A tyrosine near the start of the target's first helix stood out at this site, because both chains of the antibody met around its ring. The target was tRNA-specific adenosine deaminase from Enterobacterales, and the binder was an antibody Fv. The structures and outcomes here were computed rather than measured, so real binding may differ.

Here is the target: MNNDIYWMKYTLKIAMLAKNSGEIPVGAVIIKNNKIISYGYNNSIKKNDPTAHAEIIALRKAGKYLKNYRLLNTTMYVTLEPCLMCFGAIVISRISRLVFGTYNKKYNKKYNKIGMFINLLKIYNINHKLKVRPGILIKESKNIIKNFFSVKRKKK

And here is the starting antibody: VH: QVQLVQSGAEVKKPGASVKVSCKVSGYISSTSDLHWVRQAPGKGLEWMGGFEAYSEKFIYAQKFQGRVTMTEDTSTDTAYMELSSLRSEDTAVYYCATIDFSKLLLNALDPWGQGTLVTVSS VL: QSVVTQPPSVSAAPGQKVTISCSGSSSDFDSYLVSWYQQLPGTAPKLLIYDNDKRPSGIPDRFSGSKSGTSATLGITGLQTGDEADYYCGTLDADTDEFVFGGGTKLTVL

The predicted pose of the binder on its target:
């Protein structure tokens, strides 16, 4: 098993690249056999592309690296719980494991104590077995996002 | 290319403090973390601590916890390492170095400053 | 425990190949990214290899890195007298939050 704290620290550093570009600071890293095969960070504003999320960029790069649209025996690390769009992309990609940092507040309702992502896996009875490990470096992942929006509010 | 220029050599007495500076040739970026490494004469490299930008905290090696303070002054783009209660075994060359995220060097130190010799003698 | 160890010295003739090992004491080391540094006499360390096997710009390809299990290896081919230096491996230990260096290996080119 990979050291999930180690890779989430790496992924938090990737997220900082988005922050310095004025993007919401989310990073994603895909690992296979203890090797980084791709990374991505939020780039929607710069690319004028509402789908250019960290997860989508990392998935596309991983497919190119592996020369395969199915990303078998890989682990994705992401600093923020994936949104509904990225949920579908992650499921289709056939990655084996997802590790994420902080929960997405938009989807953290009274019935989602385990978060949206895990609830959606249960609801859709997904054939592909995807293991999810939430809350790795949750404070650090939350902090980077909070600090980004705090600075934006002061920029008047 | 970013360069790190450190302050000059210092001689200190036991019990004193030393504050070494490291000036960044561009600006201190939130995509690079400044770290400090020392090397006693004839010995290996010893990490002392550094800045962790995503948490906005300095992390200190346990060996130096309580004796070391690291700071950054963004108005002058200069990082500082202060080591207190000096002993003869603190005689070493002190280096600053960066982890530069923009080069995707996320767990490696590049570049390094030229080093600052600190001699602790009575 | 993420203690890393290196042999204290290695030697080889000009033109030959040498390898320098960096051994971790823990199975967690298998997932850690290793970096290698060259320190020529009287100078600051210089990054040679990062992420186990990648070279920064300006480092010739006769320097290579690899990692298998709890062991990382720096390889140097076509040895030159200018390669005589101390070589250090380094890694970030996620358990302690500390950057850890090996004890260093003195390379002698004879």
């Amino acid at each position: 098993m990979n050291n999930d704290i180690y890779w989430m620290k790496y992924t938090l550093k990737i997220a900082m690249l988005a922050k310095n570009s004025g993007e919401i600071p989310v990073g994603a890293v895909i690992i296979k056999n203890n090797k980084i095969i791709s990374y991505g960070y939020n780039n929607s504003i710069k690319k004028n592309d509402p789908t250019a999320h960290a997860e989508i960029i990392a998935l596309r790069k991983a497919g190119k690296y592996l020369k395969n649209y199915r990303l078998l025996n890989t682990t994705m690390y992401v600093t923020l719980e994936p949104c509904l769009m990225c949920f579908g992309a992650i499921v289709i990609s056939r990655i084996s494991r997802l590790v994420f940092g902080t929960y997405n507040k938009k989807y953290n309702k009274k019935y989602n104590k385990i978060g949206m992502f895990i609830n959606l896996l249960k609801i859709y009875n997904i054939n592909h077995k995807l293991k999810v490990r939430p809350g790795i470096l949750i404070k650090e992942s939350k902090n980077i996002i909070k600090n980004f929006f705090s600075v934006k509010r002061k920029k008047k | 290319q970013v360069q790190l220029v450190q302050s000059g050599a210092e001689v200190k007495k036991p019990g004193a403090s030393v504050k070494v500076s490291c000036k960044v040739s561009g600006y201190i970026s939130s995509t690079s973390d400044l770290h400090w490494v020392r090397q006693a004469p004839g010995k290996g490299l010893e990490w002392m601590g550094g800045f962790e930008a995503y948490s906005e905290k300095f992390i200190y090696a346990q060996k130096f916890q309580g004796r070391v303070t690291m700071t950054e002054d963004t108005s002058t783009d200069t990082a500082y390492m202060e080591l207190s209660s000096l002993r003869s075994e603190d005689t070493a060359v002190y280096y600053c170095a960066t982890i530069d995220f923009s080069k995707l060097l996320l767990n490696a130190l590049d570049p390094w400053g030229q080093g600052t010799l600190v001699t602790v003698s009575s | 425990q993420s203690v890393v160890t290196q042999p204290p010295s290695v030697s080889a003739a000009p033109g030959q190949k040498v390898t320098i090992s960096c051994s971790g004491s823990s199975s967690d080391f298998d997932s850690y990214l290793v970096s290698w540094y060259q320190q020529l006499p009287g100078t600051a360390p210089k990054l040679l290899i990062y992420d186990n096997d990648k070279r920064p710009s300006g480092i010739p390809d006769r320097f290579s890195g690899s990692k298998s299990g709890t062991s990382a290896t720096l390889g140097i081919t076509g040895l030159q007298t200018g390669d005589e230096a101390d070589y250090y491996c380094g890694t970030l230990d996620a358990d302690t939050d500390e950057f850890v260096f090996g004890g260093g290996t003195k390379l002698t080119v004879l």

Numbering runs sequentially along each chain, not by an antibody scheme. That tyrosine was target Tyr6, and Lys9, Tyr10, Lys13, Met16 and Leu17 followed it along the helix. Light-chain Tyr32, Leu33 and Ala94 gathered at the Tyr6 end, heavy-chain Leu106 and Asn107 covered the middle, and heavy-chain Tyr54 and Phe101 lay over the far end. Each design was made from the best one so far, which I'll call the parent sequence, and was compared with it.

The first design combined heavy-chain Y54S with light-chain S31G/Y32S/L33K, and predicted binding was sharply reduced. No reliable bound structure emerged, so we can only reason from what was removed. Heavy-chain Tyr54, in CDR-H2, had rested against target Leu12, Lys13, Met16 and Glu140. In CDR-L1, Tyr32 had touched target Tyr6, and Leu33 had covered target Trp7 and Tyr10. Losing so much nonpolar surface probably hurt, though no single mutation could be blamed.

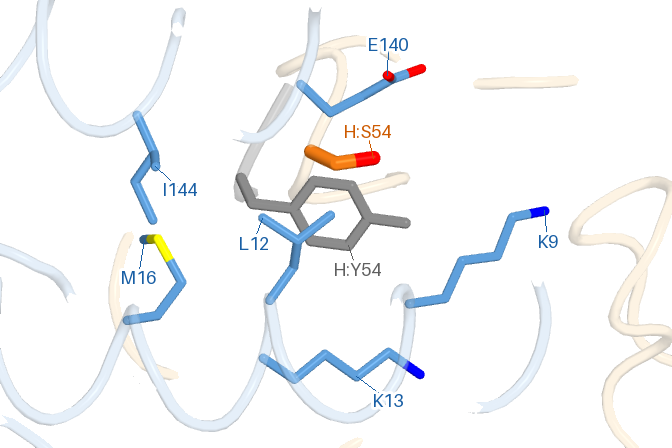
Heavy-chain Y54S is laid onto the parent's pose near target Leu12, Lys13, Met16 and Glu140, with the old side chain gray, the new one orange and target residues blue. Dashes in these pictures mark polar contacts in a single prediction; the discussion ignores those that don't recur across predictions.

Light-chain L92Y, in CDR-L3, left predicted binding essentially unchanged. The leucine had only grazed target Tyr6 and Lys13, whereas the tyrosine lay against Tyr6 and Lys9 and hydrogen-bonded to Lys9. The extra contact brought no clear benefit, and the parent sequence stayed.

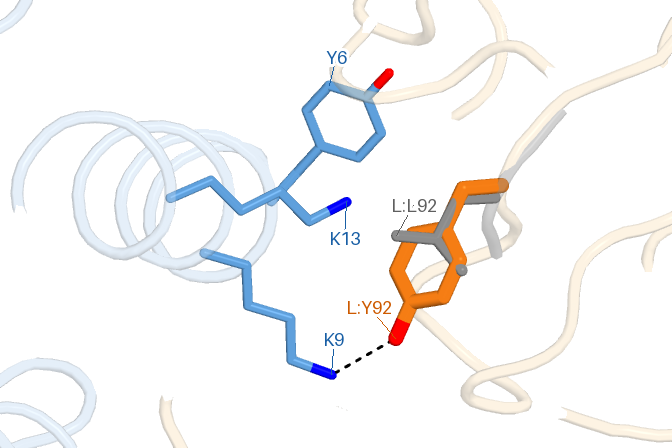
Light-chain L92Y is shown with target Tyr6, Lys9 and Lys13.

With heavy-chain A53E, predicted affinity fell steeply. This CDR-H2 alanine had just brushed target Met16, and with glutamate there the antibody could not be placed with confidence. A longer, charged side chain may have been hard to accommodate beside that nonpolar patch.

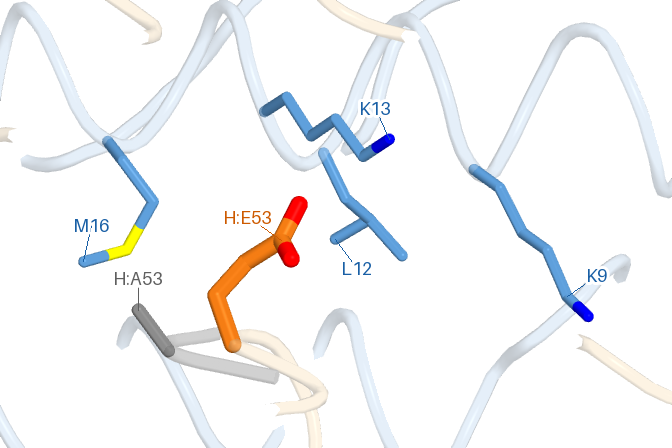
Heavy-chain A53E is laid onto the parent's pose beside target Lys9, Leu12, Lys13 and Met16.

Next came heavy-chain S102K, in CDR-H3, which ranked higher and became the parent sequence. Serine and lysine both made only glancing contact with target Leu17, so the contacts did not explain the gain.

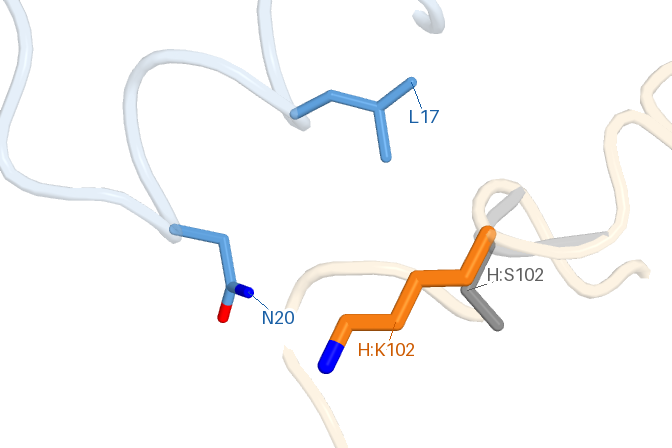
Heavy-chain S102K appears beside target Leu17 and Asn20.

Light-chain S31N ranked about level with this new parent and was not kept. In CDR-L1, the serine had both touched target Asn3 and hydrogen-bonded to it. Asparagine kept the contact without the bond, while light-chain Leu33 settled against target Tyr6. Either that bond mattered little or the new contact made up for it.

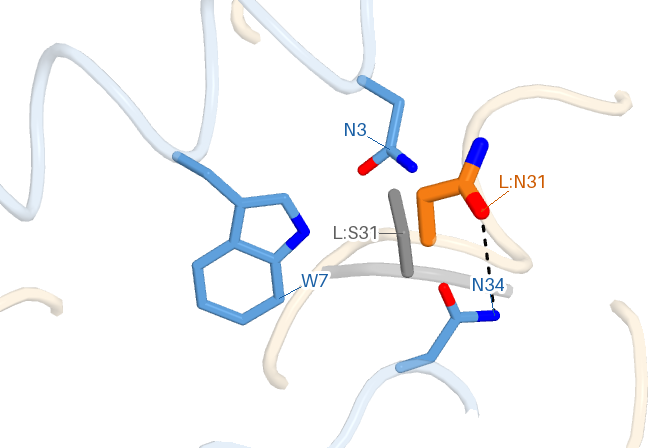
Light-chain S31N is shown among target Asn3, Trp7 and Asn34.

The design carrying light-chain A94F was predicted to bind more weakly. The CDR-L3 alanine had sat against target Tyr6, and phenylalanine reached Asn2 and Ile5 as well. Elsewhere, heavy-chain Glu56 gained a salt bridge to target Lys19, and light-chain Leu33 gained contact with the Tyr6 of the target. These additions did not account for the loss, though the ring may have been too bulky for the spot.

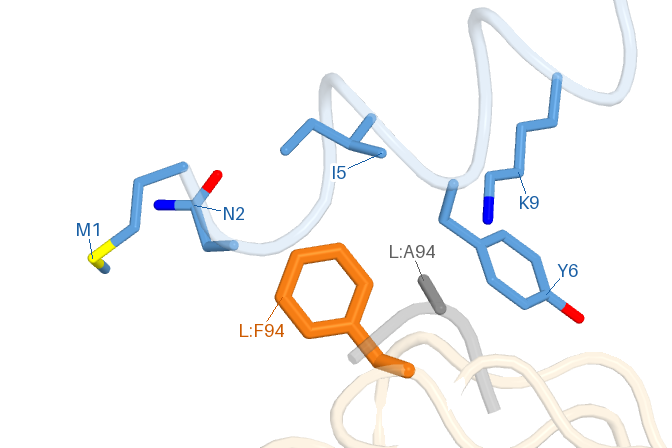
Light-chain A94F is drawn with target Asn2, Ile5 and Tyr6.

Heavy-chain Y54W was then combined with light-chain D30G/L33N/D95S, and the design ranked far lower. It gave no dependable pose. In the parent sequence, light-chain Asp30 and Asp95 had hydrogen-bonded to target Asn34 and Asn2, respectively. Both aspartates were replaced, the leucine over target Trp7 and Tyr10 became polar, and the ring beside target Met16 grew larger. Any of these could have contributed.

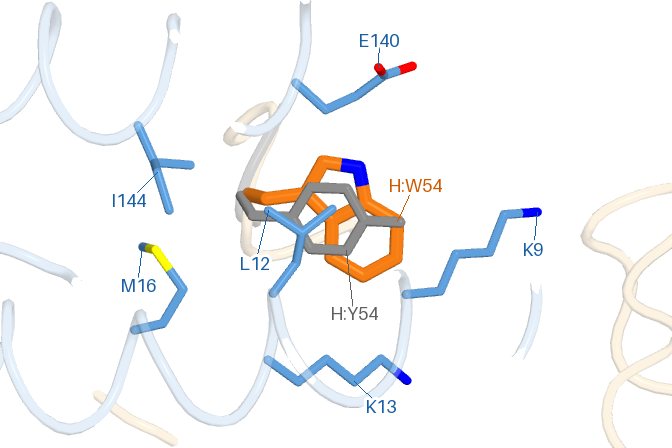
Heavy-chain Y54W appears with target Leu12, Lys13, Met16 and Glu140.

Heavy-chain N107F improved predicted binding and was carried forward. In the parent sequence, this CDR-H3 asparagine had made a hydrogen bond to target Tyr6. Phenylalanine gave that up and nestled among Tyr6, Lys9, Tyr10 and Lys13. Remember that a lysine is charged only at its tip, and the rest of its side chain is hydrocarbon. Those stems and the tyrosine rings likely offered a surface better suited to an aromatic ring than to a small amide.

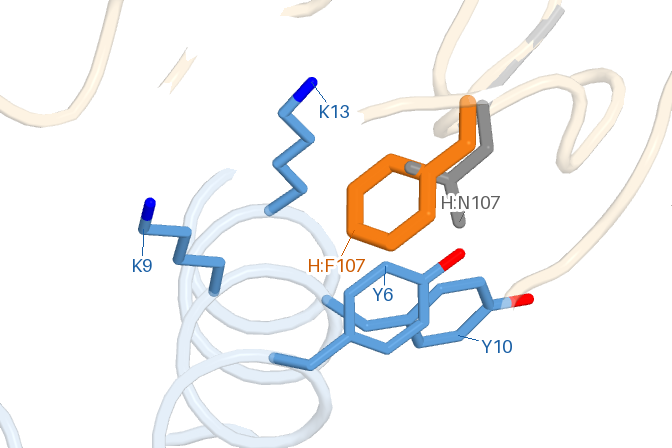
Heavy-chain N107F is shown among target Tyr6, Lys9, Tyr10 and Lys13.

In the same loop, heavy-chain F101E greatly reduced predicted binding. The phenylalanine had covered target Lys13, Met16 and Leu17. Glutamate made a hydrogen bond to target Asn20 instead, and the backbone of heavy-chain Leu106 lost its bond to target Lys13. A polar contact was apparently a poor trade for covering that hydrophobic patch, and the disturbance seemed to spread along the loop.

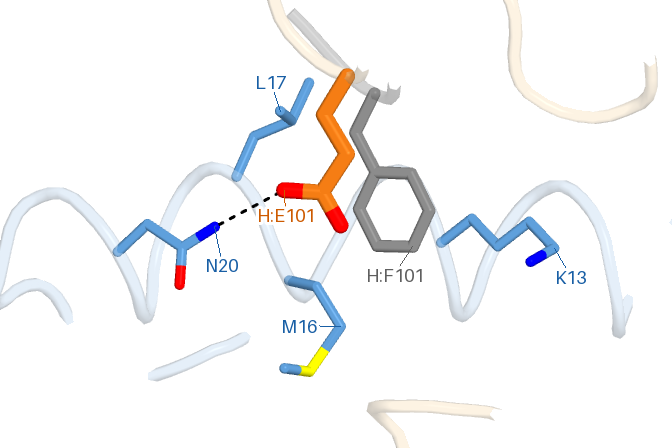
Heavy-chain F101E is drawn with target Lys13, Met16, Leu17 and Asn20.

Heavy-chain A53P ranked far below the parent sequence. Proline made fuller contact with target Met16 than alanine had, so lost contact was not the explanation. Because proline restricts the backbone and lacks an amide hydrogen, it may have distorted the loop that presented heavy-chain Tyr54.

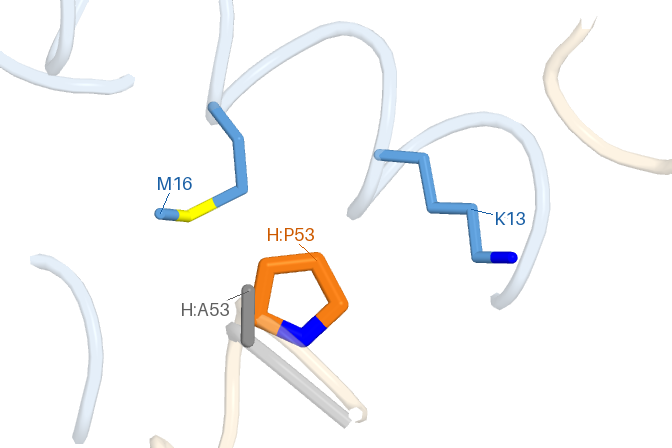
Heavy-chain A53P appears beside target Lys13 and Met16.

When heavy-chain S29T/Y54L was joined with light-chain Y32W/A94S, predicted affinity fell a long way. Leucine at heavy-chain position 54 still reached target Leu12 and Lys13, but the contacts with Met16 and Glu140 and a backbone hydrogen bond to Asn143 were gone. Heavy-chain position 29 had no consistent target contact either way. Both new light-chain residues still touched target Tyr6, light-chain Ser94 added a backbone hydrogen bond to target Lys9, and light-chain Asp28 bonded to target Asn2. The smaller footprint at position 54 was the likeliest cause, although it was not isolated.

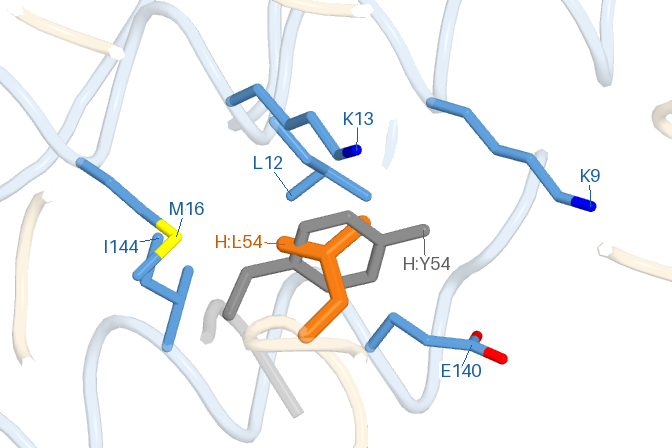
Heavy-chain Y54L is shown with target Leu12, Lys13, Met16 and Glu140.

For light-chain Y32F, predicted binding was about the same, and the parent sequence was retained. Both rings leaned on target Tyr6, which suggested that the hydroxyl at this CDR-L1 position contributed little.

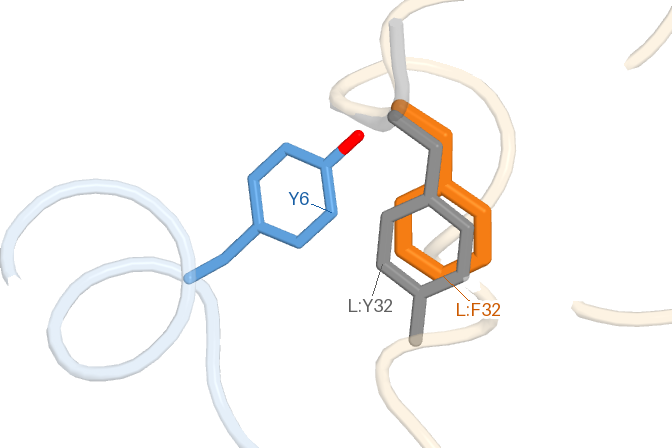
Light-chain Y32F is drawn beside target Tyr6.

Heavy-chain Y54Q, on its own, was predicted to bind much more weakly. The tyrosine had spanned target Leu12, Lys13, Met16 and Glu140, and with glutamine no trustworthy complex was found. Here the loss belonged to one position. A flexible amide presumably could not replace the broad ring, a reading consistent with the earlier designs that removed this tyrosine.

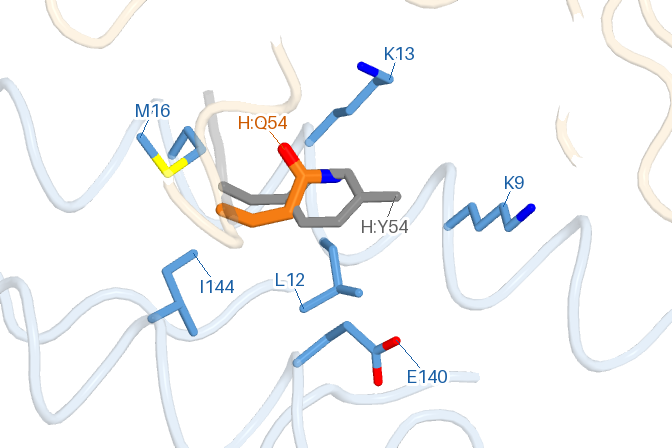
Heavy-chain Y54Q appears with target Leu12, Lys13, Met16 and Glu140.

Heavy-chain S30T/A53V/F101L/F107N ranked much lower too. Restoring Asn107 exchanged the ring's contacts for a hydrogen bond to target Lys13, undoing an earlier gain. Leu101 only skimmed the target's Lys13, Met16 and Leu17, Thr30 lost the serine's faint contacts, and Val53 pressed on target Met16. Heavy-chain Glu56 also lost its hydrogen bond to target Asn147, while light-chain Ala94 gained a backbone bond to target Lys9. Removing both CDR-H3 rings plausibly did much of the damage.

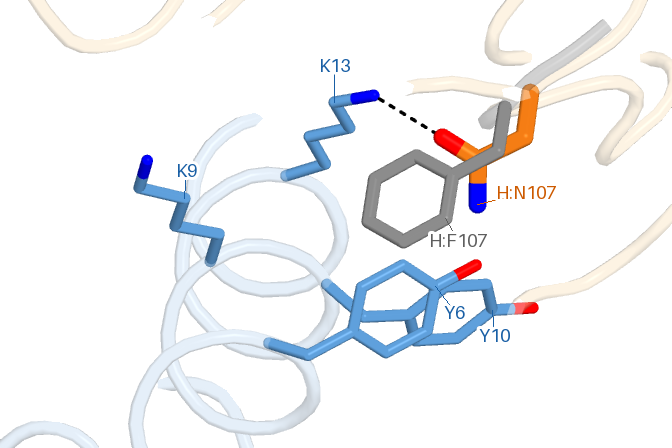
Heavy-chain F107N is shown among target Tyr6, Lys9, Tyr10 and Lys13.

Pairing heavy-chain E56L/F107L with light-chain S31R/D97T strongly reduced predicted binding. Salt bridges disappeared between heavy-chain Glu56 and target Lys19, and between light-chain Asp97 and target Lys9. So did the hydrogen bonds from that glutamate to target Asn147 and from light-chain Ser31 to target Asn3. Heavy-chain Leu107 touched target Tyr6 and Tyr10 but neither lysine. Every new side chain still met the target, which suggested that contact alone could not replace the polar partnerships, though the individual costs were unresolved.

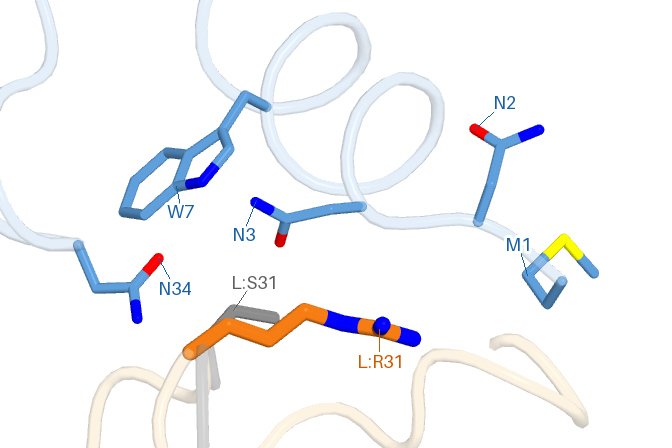
Light-chain S31R is drawn with target Asn3, Trp7 and Asn34.

With heavy-chain A53V/L106F and light-chain S31T/L92Y, predicted affinity rose, and all four mutations entered the parent sequence. Heavy-chain Phe106 kept the leucine's contacts with target Tyr10, Lys13 and Ile14, including the backbone bond to Lys13, while heavy-chain Val53 only brushed target Met16. Light-chain Thr31 hydrogen-bonded to target Asn3 and Asn34 and reached Tyr6 and Trp7, as suits a side chain bearing both a hydroxyl and a methyl group. Light-chain Tyr92 lay against target Tyr6 and Lys9.

The neighbors shifted too: heavy-chain Glu52 gained a salt bridge to target Lys9, and heavy-chain Phe107 no longer rested on target Lys9 or Lys13. Since light-chain L92Y had been neutral alone in an earlier parent, and the others were never isolated, the credit went to the combination.

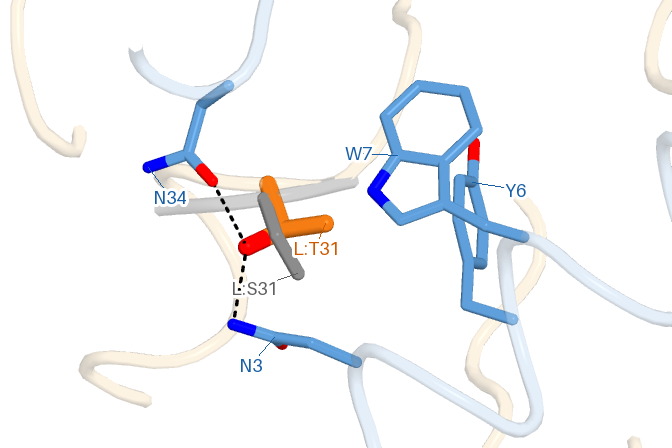
Light-chain S31T appears among target Asn3, Tyr6, Trp7 and Asn34.

Light-chain D28Q made no appreciable difference to predicted binding and was not adopted. The CDR-L1 aspartate had hardly reached target Asn2 and Asn3, and glutamine made firmer contact with Asn2. At this edge of the site, a little more contact seemed to count for little.

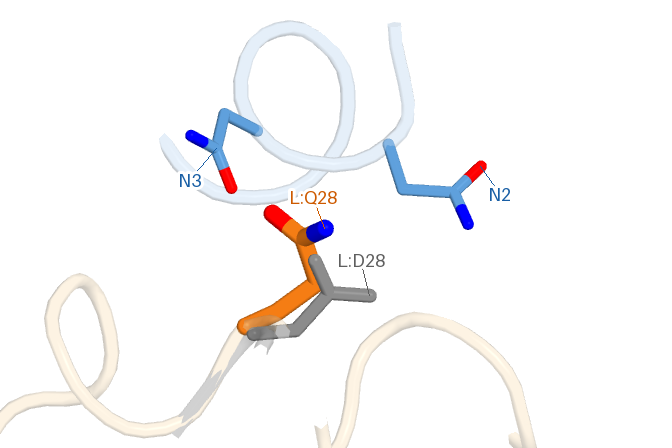
Light-chain D28Q is shown beside target Asn2 and Asn3.

The best design overall therefore carried heavy-chain A53V/S102K/L106F/N107F and light-chain S31T/L92Y. It ranked far higher than the starting antibody, and its interface was predicted with confidence.

Here is its sequence: VH: QVQLVQSGAEVKKPGASVKVSCKVSGYISSTSDLHWVRQAPGKGLEWMGGFEVYSEKFIYAQKFQGRVTMTEDTSTDTAYMELSSLRSEDTAVYYCATIDFKKLLFFALDPWGQGTLVTVSS VL: QSVVTQPPSVSAAPGQKVTISCSGSSSDFDTYLVSWYQQLPGTAPKLLIYDNDKRPSGIPDRFSGSKSGTSATLGITGLQTGDEADYYCGTYDADTDEFVFGGGTKLTVL

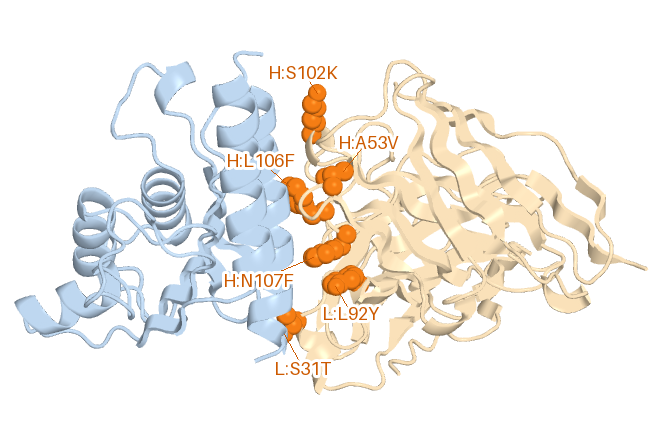
The whole final complex is shown with the target pale blue, the binder pale orange and the side chains that differ from the start as orange spheres.

So what did this target want from a binder? The predictions favored aromatic side chains along its helix: heavy-chain Tyr54 over target Leu12, Lys13 and Met16, heavy-chain Phe101 over Lys13, Met16 and Leu17, and heavy-chain Phe107 against Tyr6 and Tyr10. Single mutations supported each of these. Heavy-chain position 106 accepted leucine or phenylalanine, light-chain position 32 accepted tyrosine or phenylalanine, and lysine was preferred to serine at heavy-chain position 102 for reasons that remained unclear.

Around those rings, the favored design placed acidic residues near the target's lysines, with heavy-chain Glu52 and light-chain Asp97 at Lys9 and heavy-chain Asp33 at Lys13. It also kept light-chain Leu33 over target Trp7 and Tyr10, and small polar light-chain residues at positions 30, 31 and 95 beside the target's asparagines. The evidence for these was less direct, coming mostly from contacts and combined mutations.

The predictions argued against replacing heavy-chain Tyr54, putting glutamate at heavy-chain position 101, putting glutamate or proline at heavy-chain position 53, or putting a bulky ring at light-chain position 94. They favored keeping the nonpolar face of the helix covered and its lysines paired over simply adding contacts at the rim.